Nanobody substitutions against a LAGLIDADG homing endonuclease domain

The target was a LAGLIDADG homing endonuclease domain-containing protein from Dikarya, and the sequence used may be only one domain of it. The binder was a nanobody (VHH), numbered here sequentially along its chain rather than by an antibody scheme. Every structure and every effect on binding described here was predicted by computation, not measured.

Target sequence: MQLPCFNEFKELFYVLNEKIIPDNIYEILTPRSLAFWIMDDGSRQGDGLHISVYAFSNIEKLIFTLENKFNLKCSIHYNRDNQPRIYIFKESMETLRSLVKPYFIKEMLYKLGK

Starting nanobody: QVQLQESGGGLVQAGGSLRLSCAASGTISSNNTYGWYRQAPGKEREFVAAIFSGGDTAYADSVKGRFTISRDNAKNTVYLQMNSLKPEDTAVYYCAVRLYSGGGIRVDLYWGQGTQVTVSS

In silico complex, binder last:
Amino acid sequence: MQLPCFNEFKELFYVLNEKIIPDNIYEILTPRSLAFWIMDDGSRQGDGLHISVYAFSNIEKLIFTLENKFNLKCSIHYNRDNQPRIYIFKESMETLRSLVKPYFIKEMLYKLGK
Amino acid sequence: QVQLQESGGGLVQAGGSLRLSCAASGTISSNNTYGWYRQAPGKEREFVAAIFSGGDTAYADSVKGRFTISRDNAKNTVYLQMNSLKPEDTAVYYCAVRLYSGGGIRVDLYWGQGTQVTVSS
């Protein structure tokens, strides 16, 4: 029996204490798990949002999931150290806020802006 | 420079089956994702199914268990087997392919022209 809340996020994205993107990410990503991911690894970037990924496999599936399940326009960026990040575009930020805000703690709302 | 040609649409009674095909031509990168989308009259286009280059699949909740996406890489063709069809499945079905290059930084998206599927009650 799975426990809800923070443990749900960890069970989705950690194997052997490493962050991964599971093969079935489309099926199992929820607004709640996305919210916890943003609170853990999100940061404002201009008018949009970066989310650190720390995994090289399945990034295309994650982008696909964000676009097709949640209608979020996003792209993959790599920093100078070749670390992947997902950039959620400004025009999707209202959609994102509506989707994840119910699961955010007040102290983290600054990551969503407004 | 990719062209997609759908086929296999038609009229079928509820409970029936259809198999859609989508043949891709042009330069197809090895890192790709094929998808099926549909658009019913008066509604927005919606996701149906996808198959990733590694063979994993994704399905919209409304079709899971009834539809199966598959691919034949030698023919650059993707298929959608549609079983237990319902009138709600009536739509124009579009094939799409996403081609990834540059470590995923560059994504090129191509659409087919669509094929009509009509499910009568």
């Amino acid at each position: 029996m799975q426990l809800p809340c923070f443990n749900e996020f960890k069970e989705l994205f950690y194997v052997l204490n490493e962050k991964i993107i599971p093969d079935n990410i489309y099926e199992i990503l929820t607004p709640r798990s996305l919210a916890f991911w943003i609170m853990d690894d999100g940061s404002r970037q201009g008018d949009g949002l970066h989310i650190s990924v720390y995994a090289f496999s399945n990034i295309e599936k994650l982008i696909f999931t964000l676009e097709n399940k949640f209608n979020l326009k996003c792209s993959i960026h790599y920093n100078r150290d070749n670390q992947p990040r997902i950039y959620i575009f400004k025009e999707s930020m209202e959609t994102l806020r509506s989707l994840v805000k119910p699961y955010f703690i007040k102290e983290m709302l600054y990551k969503l802006g407004k | 420079q990719v062209q997609l040609q759908e086929s296999g649409g038609g009229l079928v009674q509820a409970g029936g089956s259809l198999r859609l095909s989508c043949a891709a031509s042009g330069t197809i990168s090895s890192n790709n994702t094929y998808g099926w989308y549909r658009q019913a009259p008066g509604k927005e286009r919606e996701f149906v199914a996808a198959i990733f280059s590694g063979g994993d699949t994704a399905y919209a909740d409304s079709v899971k268990g009834r539809f199966t996406i598959s691919r034949d890489n030698a023919k650059n063709t993707v298929y959608l087997q549609m079983n237990s069809l319902k009138p709600e499945d009536t739509a124009v079905y579009y094939c799409a392919v996403r081609l990834y290059s540059g470590g995923g930084i560059r994504v090129d998206l191509y659409w087919g022209q669509g094929t009509q599927v009509t499910v009568s009650s």

The site on the target centred on a helix bearing Glu60, Lys61, Ile63, Phe64, Glu67 and Asn68, an exposed aromatic ring among mostly charged and polar side chains. Around it lay helical Tyr26 and Glu27, loop residues Asp23 and Asn58, and strand residues Ile76 and Tyr78. In the starting model, the nanobody's CDR1 and CDR2 met the central helix, CDR3 ran from that helix to Tyr78, and framework residues Tyr37 and Phe47 reached the target's Asn68. Each step was built on and compared with the working design, the best sequence up to that point, which at first was the starting nanobody.

Step 1. G104K, in CDR3, made predicted affinity fall sharply. The binder's Gly104 had only grazed the target's Ile76, and with lysine there the nanobody could not be placed reliably. A long, charged side chain may have been awkward beside that hydrophobic residue, but so faint a contact did not explain the size of the loss.

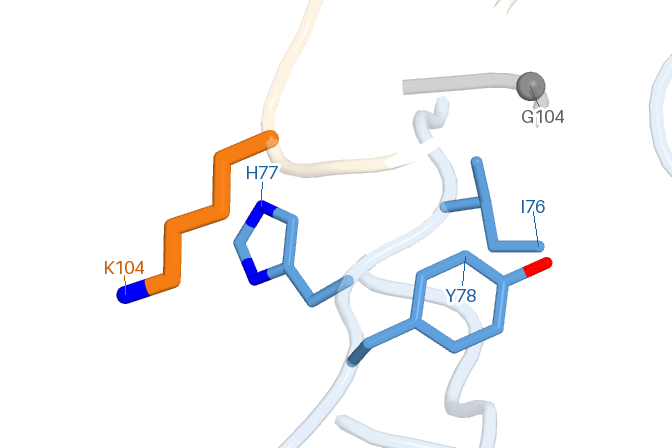
G104K, overlaid on the earlier pose near target Ile76, His77 and Tyr78, with the old side chain gray, the new one orange and the target's residues blue. Only one of the repeated predictions is pictured each time, with dashes for its possible hydrogen bonds; the text counts only contacts that most of the models share.

Step 2. F52D and A58E in CDR2, together with R98V in CDR3, underperformed badly in silico. The binder's Phe52 had rested on the target's Lys61 and Phe64, and Ala58 on its Tyr26. Arg98 had lain against target Phe64 while forming a salt bridge to Glu67. The variant had no dependable pose, and although each substitution disturbed an existing contact, their effects could not be separated here.

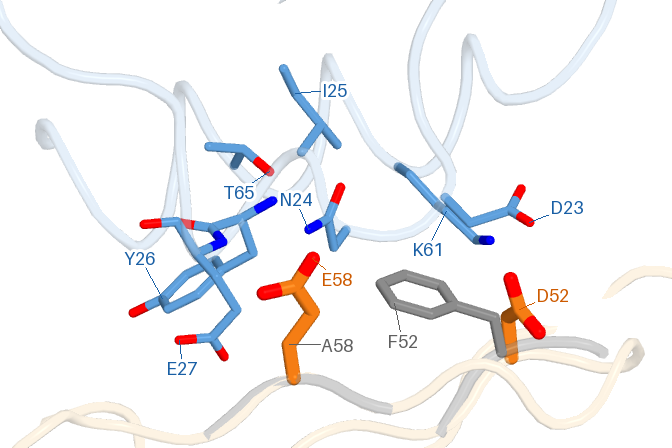
A58E and F52D, overlaid on the earlier pose near target Asp23, Tyr26, Glu27 and Lys61.

Step 3. With F52D alone, computed binding went down steeply. No convincing complex remained once the binder's ring was taken away from the target's Lys61 and Phe64. Aspartate could in principle pair with the lysine, but it cannot cover an aromatic face or the hydrocarbon stretch of a lysine side chain. That nonpolar packing was probably what the position supplied, and its loss could have been enough to account for step 2.

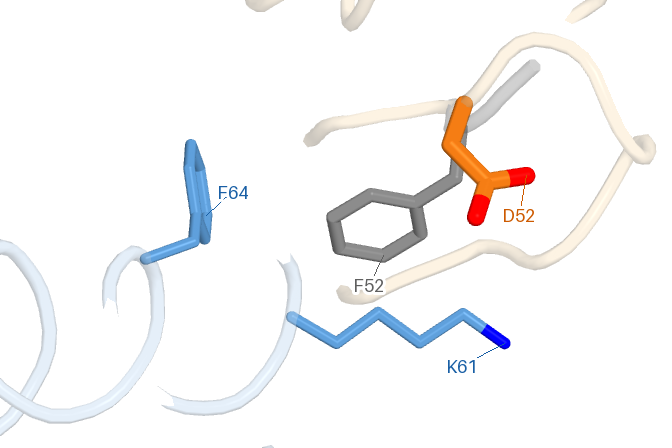
F52D, overlaid on the earlier pose beside target Lys61 and Phe64.

Step 4. N31Q, in CDR1, was expected to hurt binding. The binder's Asn31 had made a hydrogen bond to the target's Glu60, whereas the glutamine variant had no well-defined pose. Glutamine carries the same amide one carbon further out, so it may have lost the geometry of that bond without bringing any charge attraction in exchange.

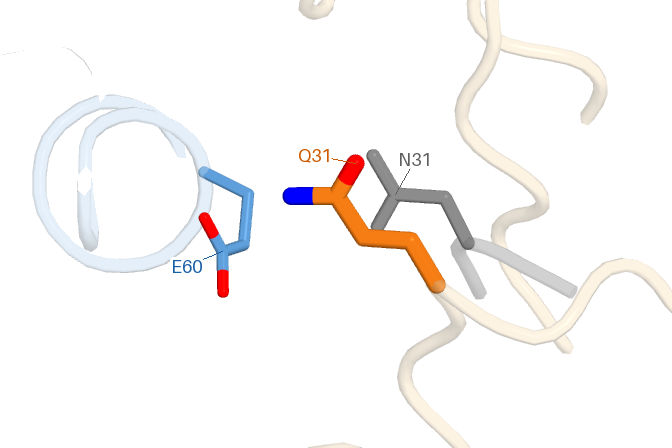
N31Q next to target Glu60.

Step 5. Under N31D, F52Q and G104Q, the modelled interface deteriorated severely. The original residues had bonded to the target's Glu60, packed on its Lys61 and Phe64, and brushed its Ile76, respectively, and the variant could not be positioned with confidence. An acid facing Glu60 and the missing ring at binder position 52 were both plausible causes, though this step isolated neither.

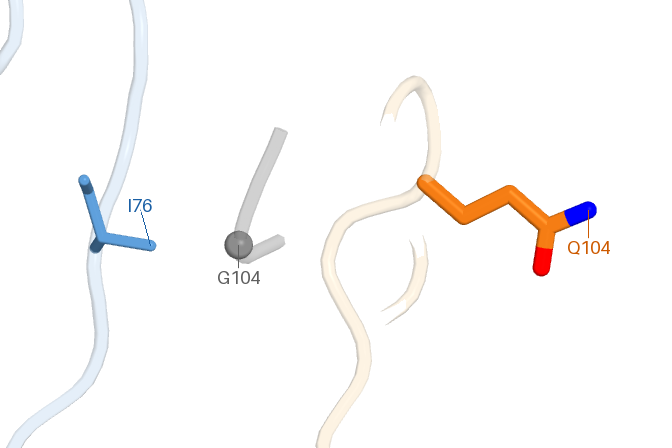
G104Q, overlaid on the earlier pose beside target Ile76.

Step 6. N31K left predicted affinity essentially unchanged. In place of asparagine's hydrogen bond, the binder's Lys31 lay against the target's Glu60 and formed a salt bridge with it. Unlike glutamine, this longer side chain was accommodated, perhaps because its charge complemented the acid. Exposed salt bridges often gain little over hydrogen bonds, since both charges must give up some water. The starting nanobody remained the working design.

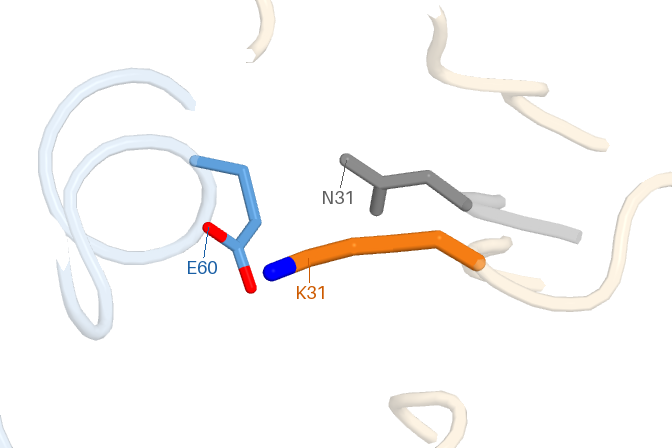
N31K next to target Glu60.

Step 7. Y100A, in CDR3, sent computed binding far down. The binder's Tyr100 had packed against the target's Glu60, and trimming it to a methyl group left the pose uncertain. The ring probably provided a broad surface against the glutamate's side chain, and it may also have supported the shape of CDR3.

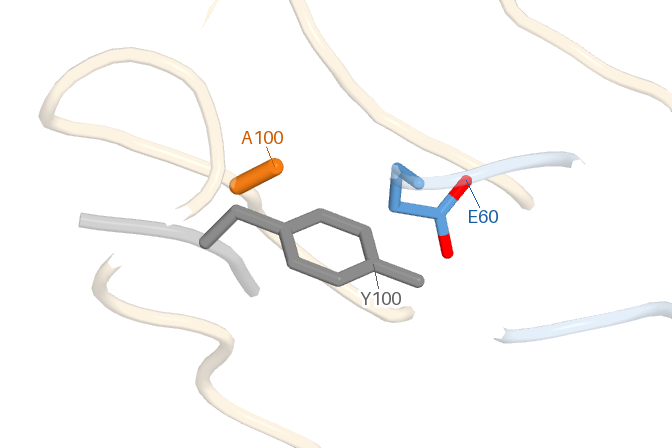
Y100A next to target Glu60.

Step 8. The combination of F52D, D56S and I105D was expected to hurt greatly. Besides the Phe52 ring, it removed the binder's Asp56, which had formed a salt bridge to the target's Lys61 while pressing against the like-charged Asp23. It also put an acid where Ile105 had packed on target Tyr78. No reliable pose emerged, but F52D had already done as much alone, so little could be concluded about the other two substitutions.

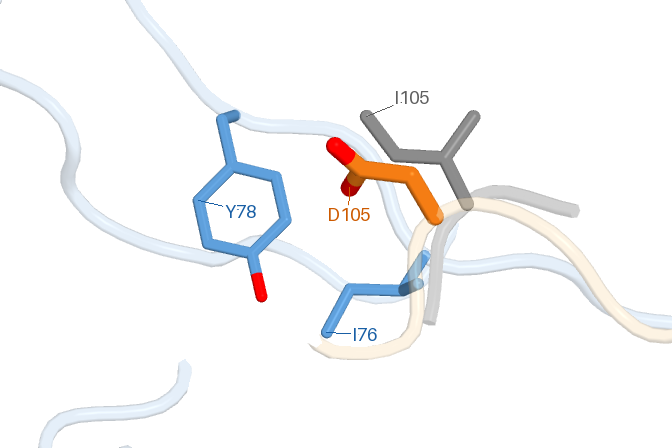
I105D near target Ile76 and Tyr78.

Step 9. G54D, in CDR2, made predicted affinity rise. The binder's Gly54 had had no consistent contact with the target, while Asp54 reached its Lys61 and formed a salt bridge. The new acid also lay near the target's Asp23, but the attraction apparently outweighed that repulsion, and it was gained without sacrificing a side chain already in use. This variant became the working design.

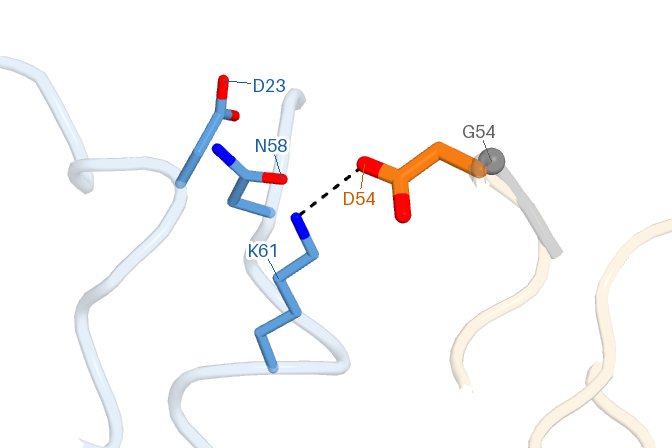
G54D among target Asp23, Asn58 and Lys61.

Step 10. F52D, R98L and G103D together fell far short of the working design in silico. Leucine could not reproduce the salt bridge from the binder's Arg98 to the target's Glu67, and Gly103 had made a backbone hydrogen bond to target Tyr78. The variant had no trustworthy pose. With Phe52 again missing, the individual costs of the CDR3 substitutions stayed unknown.

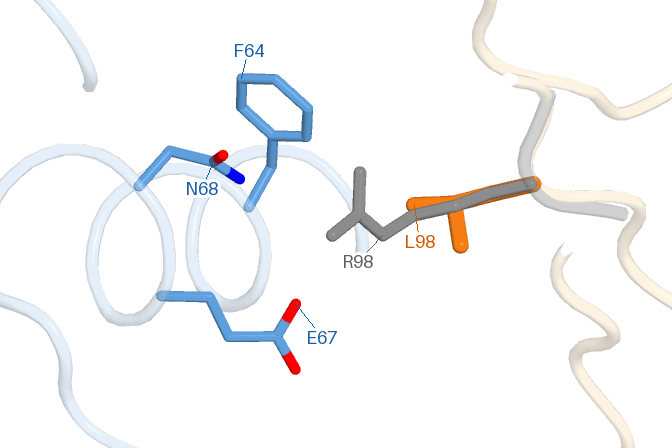
R98L, overlaid on the earlier pose near target Phe64, Glu67 and Asn68.

Step 11. F52S caused the modelled interface to deteriorate sharply. The packing on the target's Lys61 and Phe64 gave way to an unresolved pose, even with the binder's Asp54 present. Because neutral serine fared like aspartate, loss of the large hydrophobic ring was a likelier explanation than added charge.

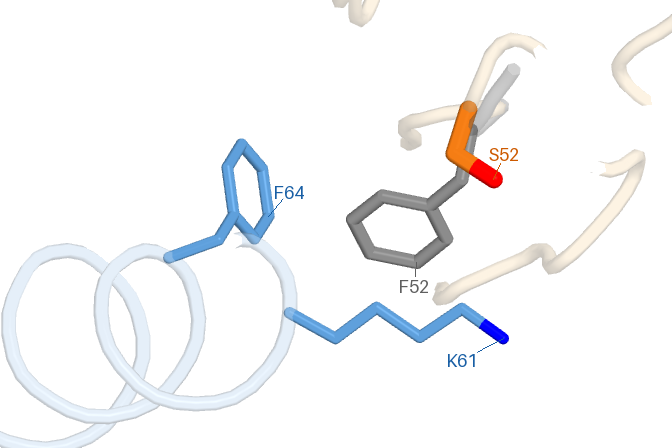
F52S, overlaid on the earlier pose beside target Lys61 and Phe64.

Step 12. With G103N, in CDR3, computed binding held about level. The binder's Asn103 kept the backbone hydrogen bond that glycine had made to the target's Tyr78 and added packing against that residue. There was evidently room for a side chain, but the extra contact brought no clear benefit, and the substitution was not kept at this step.

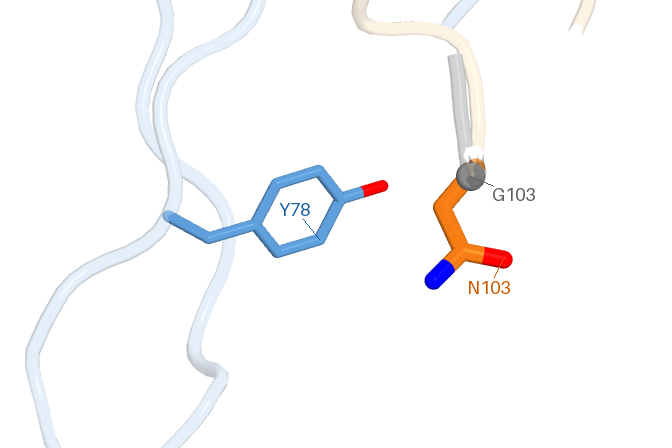
G103N next to target Tyr78.

Step 13. N31R, A58Q and G104M performed on a par with the working design in silico. The binder's Arg31 formed a salt bridge to the target's Glu60, packed on its Phe56 and hydrogen-bonded to that residue's backbone. Gln58 touched target Phe64 as well as Tyr26, while Met104 only skimmed His77 and Tyr78. The pose shifted, bringing the binder's Tyr100 onto target Ile76 but pulling Thr33 and Arg98 off target Phe64 and Phe47 off Asn68. Gains at the edge seemed to be offset by losses at the centre, and the working design was unchanged.

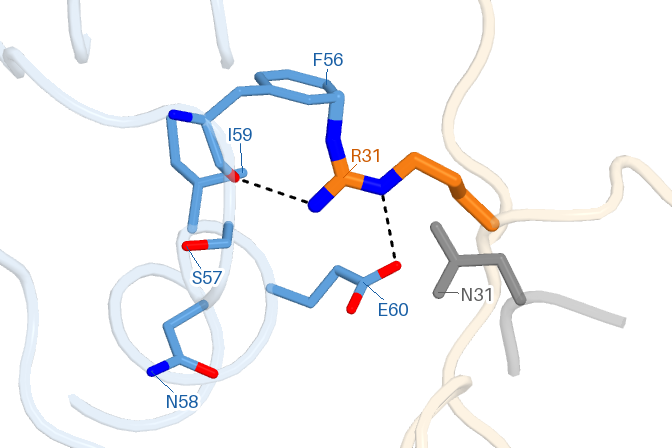
N31R beside the target segment from Phe56 to Glu60.

Step 14. After L99Q, G103S and I105Y, all in CDR3, predicted affinity fell a long way. Binder position 99 had no stable target contact before or after. Ser103 lacked the backbone hydrogen bond to the target's Tyr78 and hardly reached it, while Tyr105 traded isoleucine's packing on Tyr78 for a main-chain hydrogen bond with Ile76. A loosened hold on Tyr78 was a reasonable explanation, though no single substitution could be blamed.

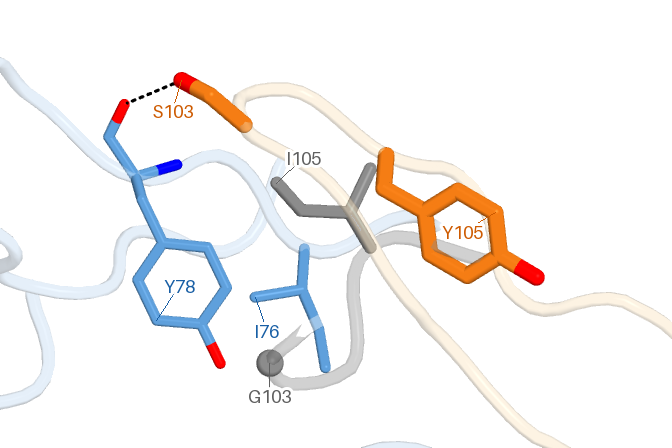
I105Y and G103S near target Ile76 and Tyr78.

Step 15. S53H, in CDR2, was expected neither to help nor to hurt. The binder's Ser53 had made no lasting contact, and histidine reached far enough to hydrogen-bond to the target's Glu60. That acid already had a partner in the binder's Asn31, which may be why another polar contact added little. Serine was retained.

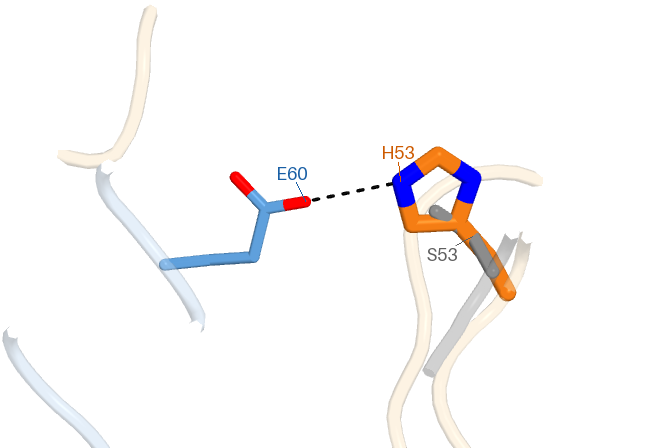
S53H next to target Glu60.

Step 16. With N31K, D56T and G103N, the modelled interface improved. The binder's Lys31 again formed a salt bridge to the target's Glu60, and Asn103 again packed on its Tyr78 while preserving the backbone bond. Thr56 replaced aspartate's salt bridge to target Lys61 with a hydrogen bond and rested against Asp23 without a like charge. Since the binder's Asp54 already paired with Lys61, dropping the neighbouring acid may have eased repulsion at little cost. N31K and G103N had each been neutral alone, but D56T was never tested singly, so the gain belonged to the set. All three entered the working design.

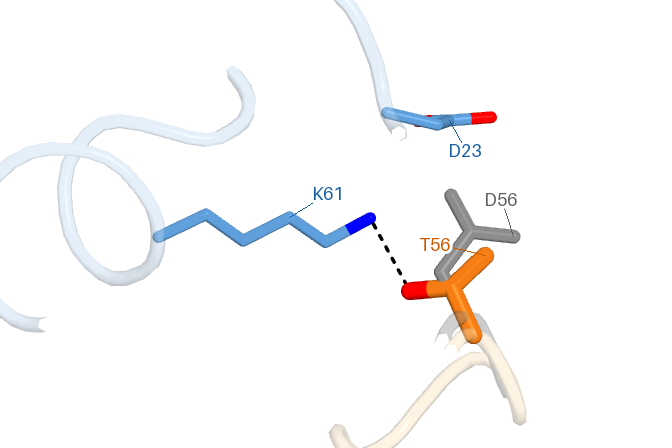
D56T beside target Asp23 and Lys61.

Step 17. V107I, in CDR3, outperformed the working design in silico. The binder's Val107 had had no steady contact, and isoleucine, one carbon larger, just reached the target's Ile63. The two hydrophobic side chains were chemically well matched, although so light a touch explained the gain only in part. The substitution was carried forward.

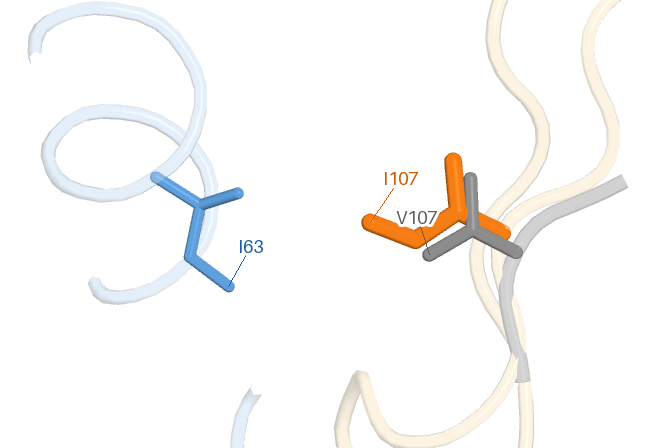
V107I next to target Ile63.

Step 18. F52N, D54G and N103G drove computed binding down heavily. The latter two restored the starting glycines, giving up the salt bridge from binder position 54 to the target's Lys61 and the side-chain packing on its Tyr78, while the first removed the ring from Lys61 and Phe64. No credible pose remained. The starting nanobody had been well positioned with both glycines, which made loss of Phe52 the likeliest cause, though it was not isolated here.

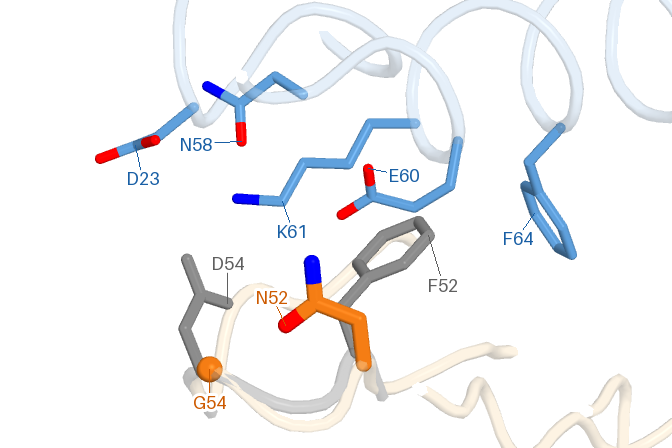
F52N and D54G, overlaid on the earlier pose near target Asp23, Glu60, Lys61 and Phe64.

The best design overall was the one from step 17, carrying N31K, G54D, D56T, G103N and V107I. Its predicted affinity was far above that of the starting nanobody, and its interface was modelled with confidence. In that model the binder's framework Lys64 also formed a salt bridge to the target's Glu27, and Ile105 packed on both Ile76 and Tyr78.

Final nanobody: QVQLQESGGGLVQAGGSLRLSCAASGTISSKNTYGWYRQAPGKEREFVAAIFSDGTTAYADSVKGRFTISRDNAKNTVYLQMNSLKPEDTAVYYCAVRLYSGNGIRIDLYWGQGTQVTVSS

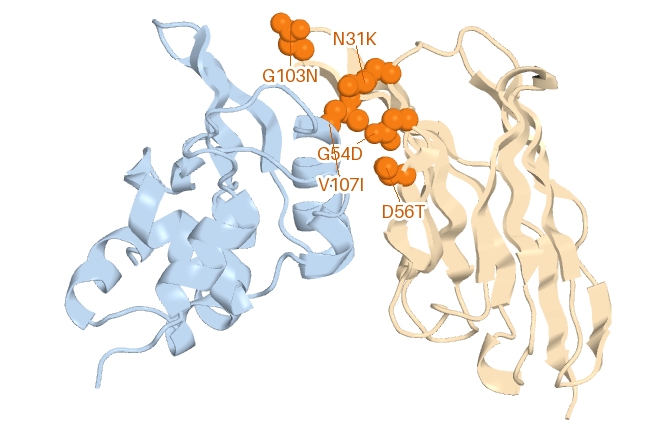
The whole final complex, with the target pale blue, the binder pale orange and the side chains that differ from the start as orange spheres.

The predictions favored a binder that covered the target's Phe64 and Lys61 with a large hydrophobic side chain, supplied by Phe52, and kept the Tyr100 ring against the target's Glu60. The binder's Thr33, Phe47, Ala50 and Arg98 completed the packing around target Phe64, with Arg98 also pairing with Glu67 and Tyr37 bonding to Asn68, although none of these was tested alone. Around that core, the models favored an acid at binder position 54 for the target's Lys61 and, as part of a combination, neutral threonine at 56 beside its Asp23. Binder position 31 accepted asparagine or a positive side chain facing Glu60. In CDR3, the preferred arrangement was a backbone hydrogen bond from position 103 to the target's Tyr78, with isoleucine at 105 and 107. The choices to avoid, by these predictions, were small or polar residues at binder position 52, alanine at 100, glutamine at 31, lysine at 104, and combinations that loosened CDR3's hold on the target's Tyr78.